Designing a minibinder against ATP synthase subunit delta

Target, ATP synthase subunit delta from Flavobacteriia (possibly a single domain): MAGIRAASRYAKGLTQYAQEVGQTQAVYAEMLDLKTMLTNSHDLRTFLQSPIFDEKKKQSVLSEVFKGFSPLTQKFIALTVKKGRENILDQIADQYIRLYNAANKIVTAEVISAVELDQVTLDKIVAKAKESLPADAQVKVENKVDSSLIGGFVLRVGNQQIDTSIKTKVANLKKEFSKNDYIPKY

Starting binder: DSLRRLRILQRKVKRLIKEAGDDKEAQFEIMLDAMERAGEIIDDDPSYGANFYFKNGKPVMEVIDKNQ

Modelled complex:
Amino acid sequence: MAGIRAASRYAKGLTQYAQEVGQTQAVYAEMLDLKTMLTNSHDLRTFLQSPIFDEKKKQSVLSEVFKGFSPLTQKFIALTVKKGRENILDQIADQYIRLYNAANKIVTAEVISAVELDQVTLDKIVAKAKESLPADAQVKVENKVDSSLIGGFVLRVGNQQIDTSIKTKVANLKKEFSKNDYIPKY
Amino acid sequence: DSLRRLRILQRKVKRLIKEAGDDKEAQFEIMLDAMERAGEIIDDDPSYGANFYFKNGKPVMEVIDKNQ
């Protein structure tokens, strides 16, 4: 939170440079990979946040962790360490991804369901989601499972959310009947 | 004071970019350092801004005076 303005500036700088050298898509894929690595590794997140390790140690470790990334992205990460901004790499990646998606009309659709959905069902959900989007939008779909749902799904598209889960439908019915003091008992 | 600091930074960026020649990695480091320094000034005084972009293949810093 404290670094959101700095993260925005770093992401804009990375975007400008990647555009100049024609690598915006490669950097986008690497920022997505970075987000996945941070999600999957508590140790990496803790290492980036730690004030205990000096710059030389952080440079050595992060060069090995990200050795598979493009030279541009490796240089960028090294610069964040030199400037003491490696602790906001998660936020920088978020901002770069958002800038790229906006520039390329990419809208992420997240489908949260009680069980994994088949592709036919996902295609129908995406088709419905596209009704609220510009015709030229590219929709990327991701299915996540949340076993706490009774049935149905939650669809997140950009900043919008459509919740058709049975859990939410029951909660809505209870709220509606609470306004009306004459709810029948069974 | 904030505008003067941004103009001084702008001149420094122009000089450093000229000295970097065709070294794209040096240009990138100069640009990121300048964005950080400009950001500190702008965070303290939002009457001003700065744009960073490429012109003729080289980074450029533009100072924005929102009072004009």
């Amino acid at each position: 939170m404290a670094g959101i303005r700095a993260a925005s500036r770093y992401a804009k700088g990375l975007t400008q440079y990647a555009q100049e050298v024609g690598q915006t898509q490669a950097v986008y894929a690497e920022m997505l990979d970075l987000k996945t690595m941070l999600t999957n590794s508590h140790d990496l997140r803790t290492f980036l946040q730690s004030p205990i390790f000096d710059e030389k140690k952080k440079q050595s470790v992060l060069s090995e962790v990200f050795k598979g990334f493009s030279p541009l992205t490796q240089k960028f990460i090294a610069l964040t360490v030199k400037k003491g901004r490696e602790n906001i790499l998660d936020q920088i990646a978020d901002q770069y991804i958002r800038l790229y998606n906006a520039a390329n009309k990419i809208v992420t659709a997240e489908v949260i369901s009680a069980v994994e959905l088949d592709q036919v069902t996902l295609d129908k959900i995406v088709a419905k989601a596209k009704e609220s989007l510009p015709a030229d939008a590219q929709v990327k779909v991701e299915n996540k499972v949340d076993s706490s749902l009774i049935g149905g799904f939650v669809l997140r598209v950009g900043n919008q959310q459509i919740d058709t889960s049975i859990k939410t439908k029951v909660a809505n019915l209870k709220k509606e009947f609470s306004k009306n003091d004459y709810i029948p008992k069974y | 004071d904030s505008l003067r600091r941004l103009r001084i930074l702008q001149r420094k960026v122009k000089r450093l970019i000229k000295e970097a020649g065709d070294d794209k990695e040096a240009q990138f480091e100069i640009m990121l350092d300048a964005m950080e320094r400009a950001g500190e000034i702008i965070d303290d005084d939002p009457s001003y801004g700065a744009n960073f972009y490429f012109k003729n293949g080289k980074p450029v810093m533009e100072v924005i005076d929102k009072n004009q």

All structures and effects described here are computed predictions, and none has been confirmed by experiment.

1. Phe28Val/Met35Val is strongly disfavored by the calculation relative to the starting binder, which is the first template (the best design so far). In the template's second helix, Phe28 lies against target Leu14, Tyr17, Phe76 and Leu79, while Met35 rests on target Arg9, Lys12 and Gly13. The mutant cannot be placed reliably on the target. Valine is short and a poor helix former, so both reach and helix stability may suffer, though neither swap can be singled out.

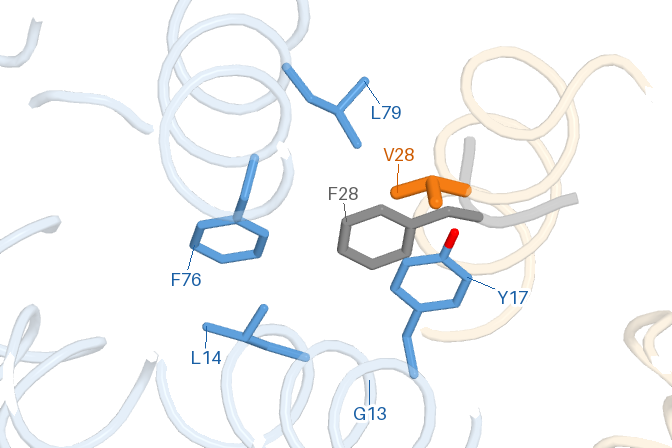
Phe28Val near target Gly13, Leu14, Tyr17, Phe76 and Leu79, with the old side chain in gray, the new one in orange and target residues in blue. In every panel, a dashed line is a polar contact in that particular model; the text goes by what most predictions agree on, which may be fewer bonds.

2. Gly39Leu is computed to be very unfavorable. Binder Gly39, further along the second helix, only grazes target Arg9, and with leucine there no dependable binding mode emerges. A light contact can look like an invitation to add bulk, but this template may have no room for it.

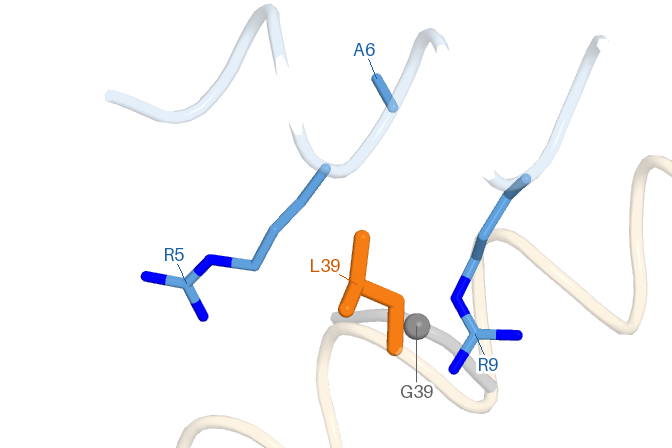
Gly39Leu with target Arg5, Ala6 and Arg9.

3. Leu32Trp/Gly39Tyr gives a far poorer predicted binder. Leu32 sits in the middle of the binder's contact helix, against target Phe76 and Leu79, and Gly39 skims target Arg9. With large aromatic rings at both positions, the arrangement of the complex becomes uncertain. Crowding is a reasonable guess, and it could come from either ring.

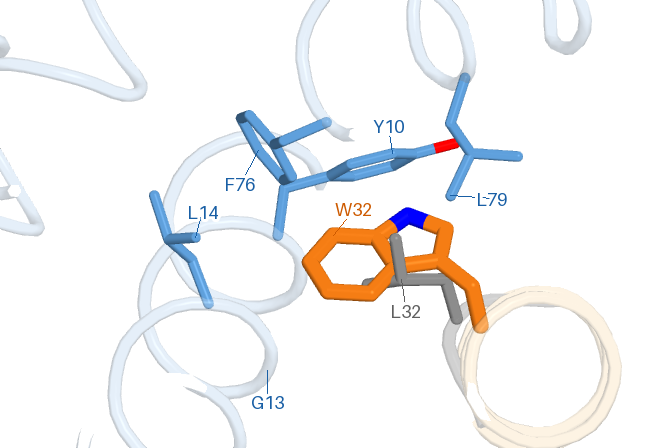
Leu32Trp with target Tyr10, Gly13, Leu14, Phe76 and Leu79.

4. For Glu29Tyr/Glu36Ile, the predicted effect is strongly negative. Both glutamates belong to the binder's second helix. Glu29 leans on target Leu79 and forms a salt bridge with Lys82, while Glu36 hydrogen bonds to target Tyr10 and pairs with Arg85. The mutant has no trustworthy docked structure. Neither replacement is charged, so it probably suffers from losing complementarity to this basic edge of the site.

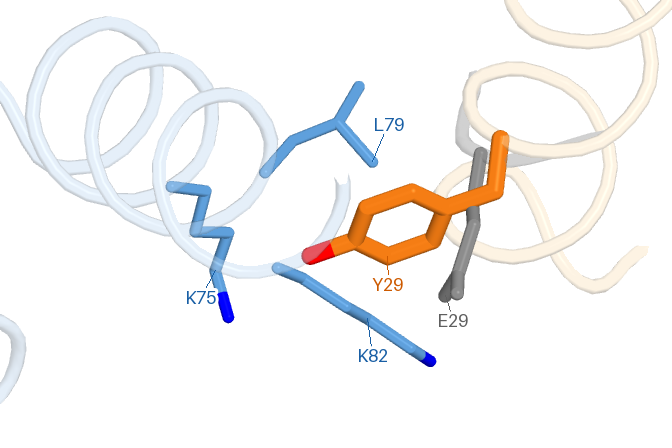
Glu29Tyr with target Lys75, Leu79 and Lys82.

5. Ala34Met is favored by the calculation and becomes the new template. Position 34 is in the binder's second helix, but neither alanine nor methionine keeps in contact with the target. Elsewhere, binder Glu25 now settles against target Lys75. The benefit is presumably indirect, perhaps because the longer side chain improves the binder's internal packing and adjusts how the helix is presented.

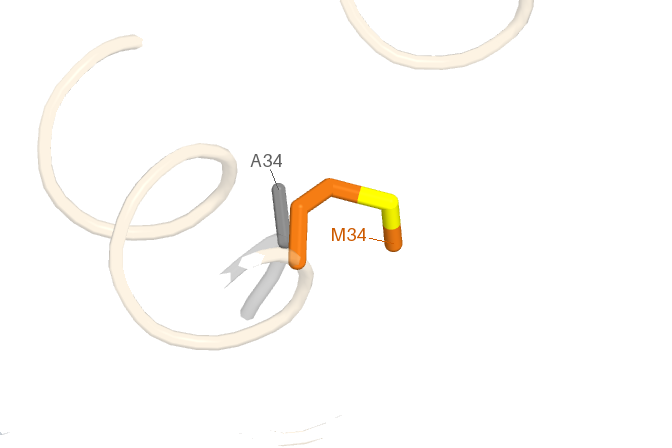
Ala34Met, with no target residue close enough to draw.

6. Gly39Leu, now on the Ala34Met template, is markedly inferior by the score. As before, the glycine's faint contact with target Arg9 gives way to a complex that cannot be modelled with confidence. Whatever Met34 contributes, it does not appear to make space for leucine.

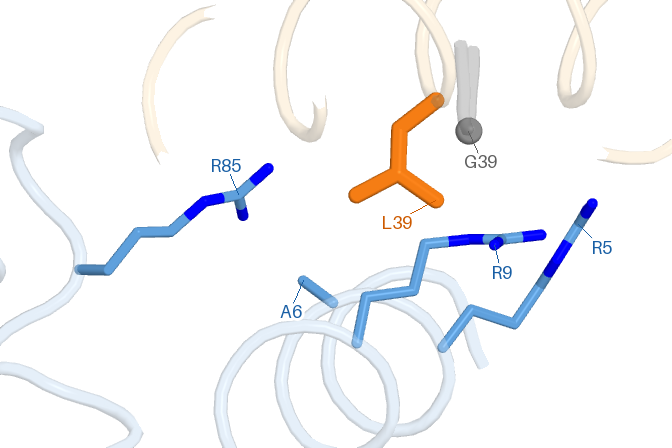
Gly39Leu with target Arg5, Ala6, Arg9 and Arg85.

7. With Met31Gln/Met35Gly, the calculation returns a very unfavorable result. Binder Met31 had covered target Gly13, whereas Gln31 hydrogen bonds to target Gln16. Gly35 gives up the methionine's packing on target Arg9, Lys12 and Gly13 and merely brushes Arg9. Binder Phe52 gains a backbone hydrogen bond to Gln16, but binder Glu25 leaves target Lys75 and binder Phe54 leaves target Tyr17. The new hydrogen bonds seem a poor trade for that packing, and a glycine in mid-helix may also loosen the fold.

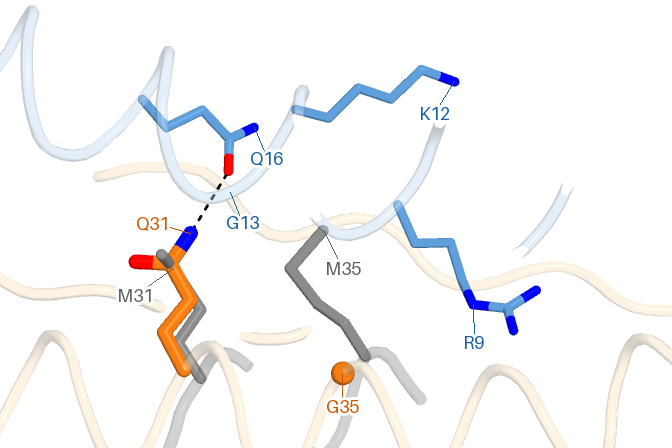
Met31Gln/Met35Gly with target Arg9, Lys12, Gly13 and Gln16.

8. Arg4Met/Ser47Tyr leaves the score essentially unchanged, and the template stays. Position 4 is in the binder's first helix and position 47 is in a loop, and neither engages the target consistently before or after the swaps. Binder Asp43 loses its salt bridge to target Arg5 at no evident cost, which suggests that this pairing is a minor one.

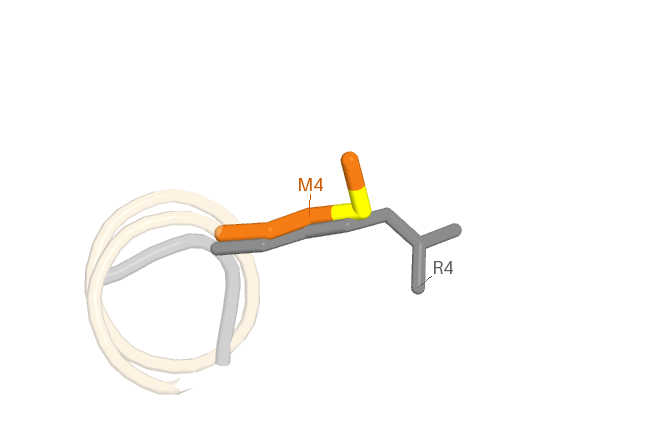
Arg4Met, with no target residue within drawing range.

9. The predicted effect of Lys24Arg/Met35Gln is negative. At position 24 of the binder's second helix, arginine keeps the lysine's salt bridge to target Glu20 and adds packing on Tyr17. Gln35 still reaches target Arg9, Lys12 and Gly13, but much more lightly than methionine did. The looser contact or the bulkier arginine could be responsible, and this mutant alone cannot separate them.

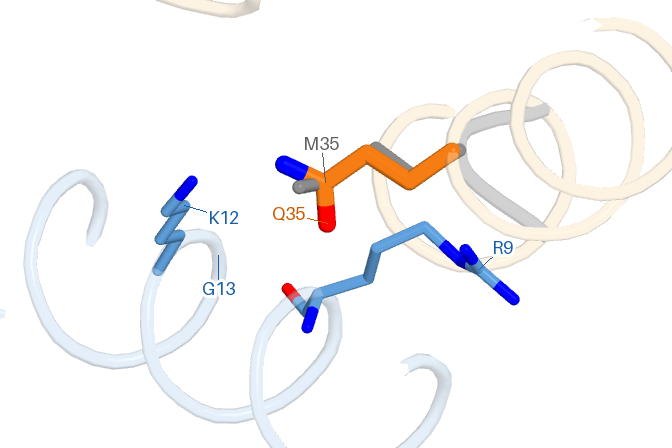
Met35Gln with target Arg9, Lys12 and Gly13.

10. Met35Gln/Pro59Leu is superior by the score, so both swaps join Ala34Met in the template. Gln35 trades the methionine's packing for a light touch on target Arg9 and Gly13. Position 59, in the binder's second strand, has no lasting target contact as proline or leucine. Binder Lys24 gains packing on target Tyr17, while binder Glu25 loses its contact with target Lys75. These shifts do not clearly explain the gain. Leucine may regularize the strand by restoring the backbone NH that proline lacks, but neither swap is tested alone. Close packing by Met35 is at least dispensable here.

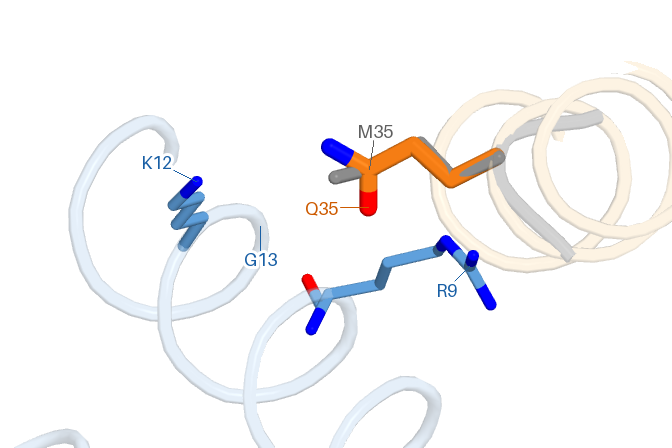
Met35Gln beside target Arg9, Lys12 and Gly13.

11. Asn56Asp is neither favored nor disfavored, and is not carried forward. This binder loop position makes no stable contact with the target in either form. An extra negative charge seems to achieve little when it has no target partner to pair with.

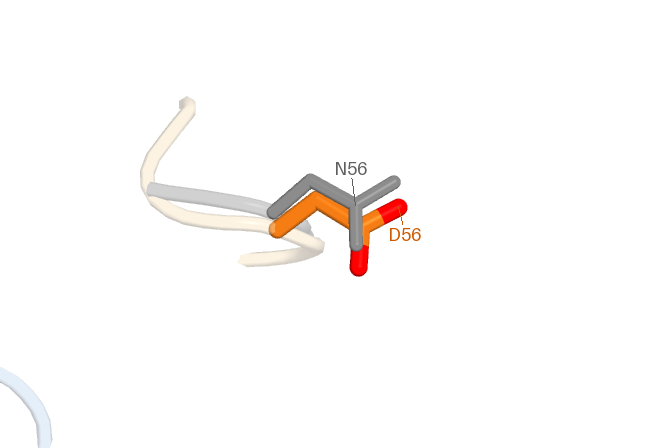
Asn56Asp, with no target residue near enough to show.

12. On the Ala34Met/Met35Gln/Pro59Leu template, Gly39Leu is a poorer predicted binder. This time the complex can be modelled, and the leucine packs against target Ala6 and Arg9, where glycine scarcely reached Arg9. Binder Gln35 also packs on that arginine and binder Ala50 makes a backbone hydrogen bond to it, but its salt bridge with binder Asp43 is gone. Leucine probably pushes Arg9 away from its acidic partner. That would fit a cramped spot where added bulk is unwelcome on every template tried.

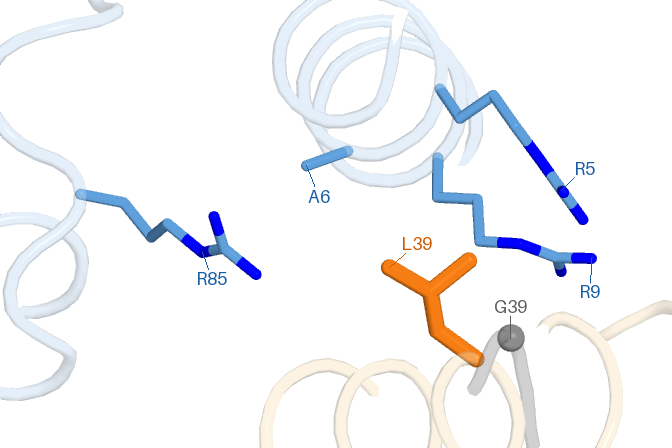
Gly39Leu beside target Arg5, Ala6, Arg9 and Arg85.

13. The calculation heavily disfavors Phe54Asn. From the binder's first strand, Phe54 spreads across target Gln16, Tyr17 and Glu20, whereas asparagine offers only a hydrogen bond to Glu20. Binder Phe52 picks up a backbone hydrogen bond to target Gln16, but binder Lys24 stops packing on target Tyr17 and binder Glu36 stops packing on target Tyr10. The ring appears to help seat the whole binder, a job that a small polar side chain cannot take over.

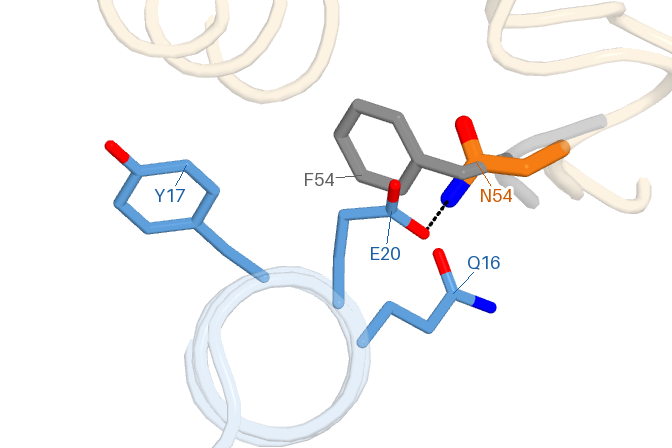
Phe54Asn with target Gln16, Tyr17 and Glu20.

14. Glu36Trp is computed to be unfavorable. In the template, binder Glu36 both packs on and hydrogen bonds to target Tyr10, and it forms a salt bridge with Arg85 in a target loop. Tryptophan lies against the same residues but makes neither polar interaction. Covering this surface is apparently no substitute for matching its charge.

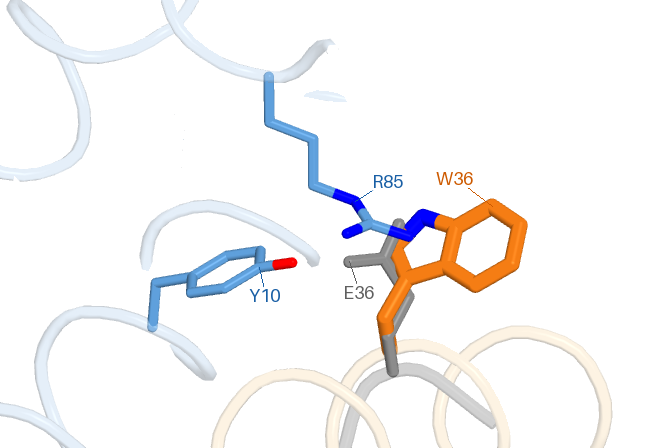
Glu36Trp with target Tyr10 and Arg85.

15. Lys24Arg/Gly39Leu is far inferior by the score. Binder Arg24 keeps the packing on target Tyr17 and the salt bridge with Glu20, and adds a hydrogen bond to the Glu20 backbone. Leu39 again presses on target Ala6 and Arg9, and binder Asp43 again loses its bridge to Arg9, while binder Glu36 gains packing on target Arg85. The drop exceeds that of Gly39Leu alone on this template, so arginine seems to add a cost of its own, in line with mutant 9. Its contacts do not reveal why.

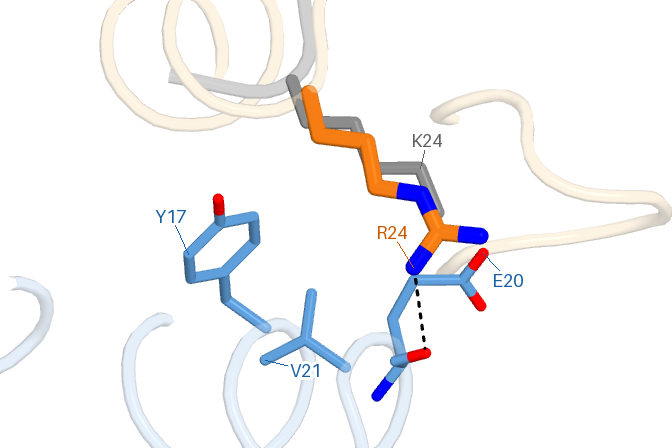
Lys24Arg with target Tyr17, Glu20 and Val21.

16. Phe28Leu comes out about even with the template, which is retained. At this binder position, leucine still packs on target Tyr17 and Leu79, but it no longer reaches Leu14 and Phe76 as phenylalanine does. An aromatic ring therefore seems optional, provided the side chain is nonpolar and long enough to occupy part of the patch.

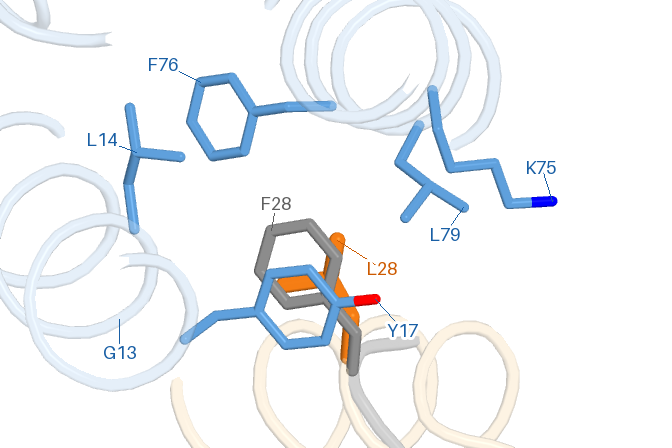
Phe28Leu with target Gly13, Leu14, Tyr17, Lys75, Phe76 and Leu79.

17. Glu36Tyr has a large negative predicted effect. The tyrosine packs on target Tyr10 and Arg85 and hydrogen bonds to Arg85, and binder Met31 gains contact with target Tyr17. Missing are the glutamate's salt bridge to Arg85 and its hydrogen bond to Tyr10. Together with the tryptophan and the isoleucine-containing mutant, this suggests that the carboxylate is what matters at position 36.

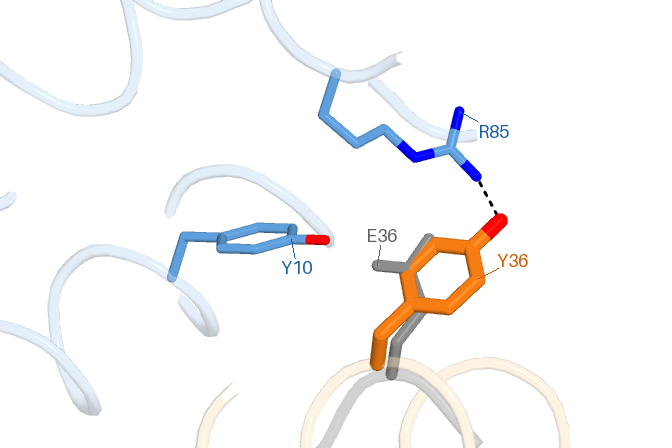
Glu36Tyr with target Tyr10 and Arg85.

18. Phe28Tyr makes a much poorer predicted binder. Binder Tyr28 touches the same target residues as the phenylalanine, namely Leu14, Tyr17, Phe76 and Leu79, so the contacts alone do not explain it. The likely problem is the hydroxyl, which would be crowded or buried without a partner in a greasy pocket. The tolerance for the smaller, nonpolar leucine fits that reading.

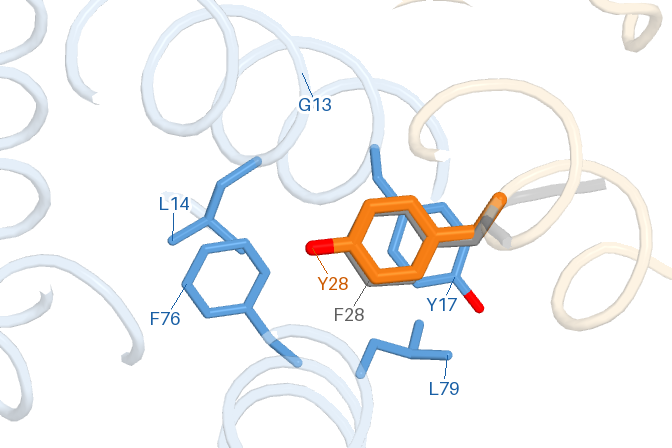
Phe28Tyr with target Gly13, Leu14, Tyr17, Phe76 and Leu79.

The best design overall is mutant 10, which carries Ala34Met/Met35Gln/Pro59Leu. It is far superior to the starting binder by the score, and its interface is predicted with confidence.

Final binder: DSLRRLRILQRKVKRLIKEAGDDKEAQFEIMLDMQERAGEIIDDDPSYGANFYFKNGKLVMEVIDKNQ

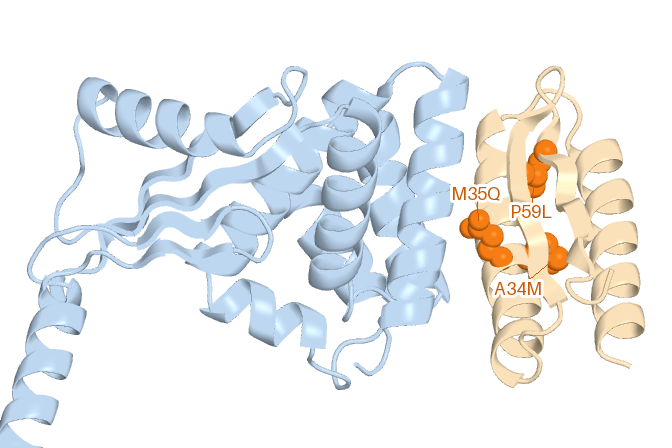
The whole final complex, with the target in pale blue, the binder in pale orange and the side chains that differ from the start as orange spheres.

For this target, the predictions favor a helix with a nonpolar center, supported by an aromatic residue from a strand. Binder position 28 suits phenylalanine or leucine in the patch formed by target Leu14, Tyr17, Phe76 and Leu79. Beside it, binder Leu32 meets target Tyr10, Phe76 and Leu79, and binder Met31 covers target Gly13, though both were changed only in double mutants. Binder Phe54 supplies a broad ring over target Gln16, Tyr17 and Glu20.

Around that center, the predictions favor complementary charges. The clearest case is binder Glu36, facing target Tyr10 and Arg85. Binder Glu29, Asp33 and Asp43 pair with target Lys82, Lys83 and Arg5/Arg9 respectively, although their individual contributions are untested. Binder Lys24 pairs with target Glu20 and appears preferable to arginine.

The calculation argues against a hydroxyl at binder position 28, aromatics in place of Glu36, a small polar residue at 54 and bulk at Gly39. Both improving steps include a swap with no steady target contact, so the positions behind the binding face are also worth exploring, while extra contacts on the face itself often come with poorer predicted binding.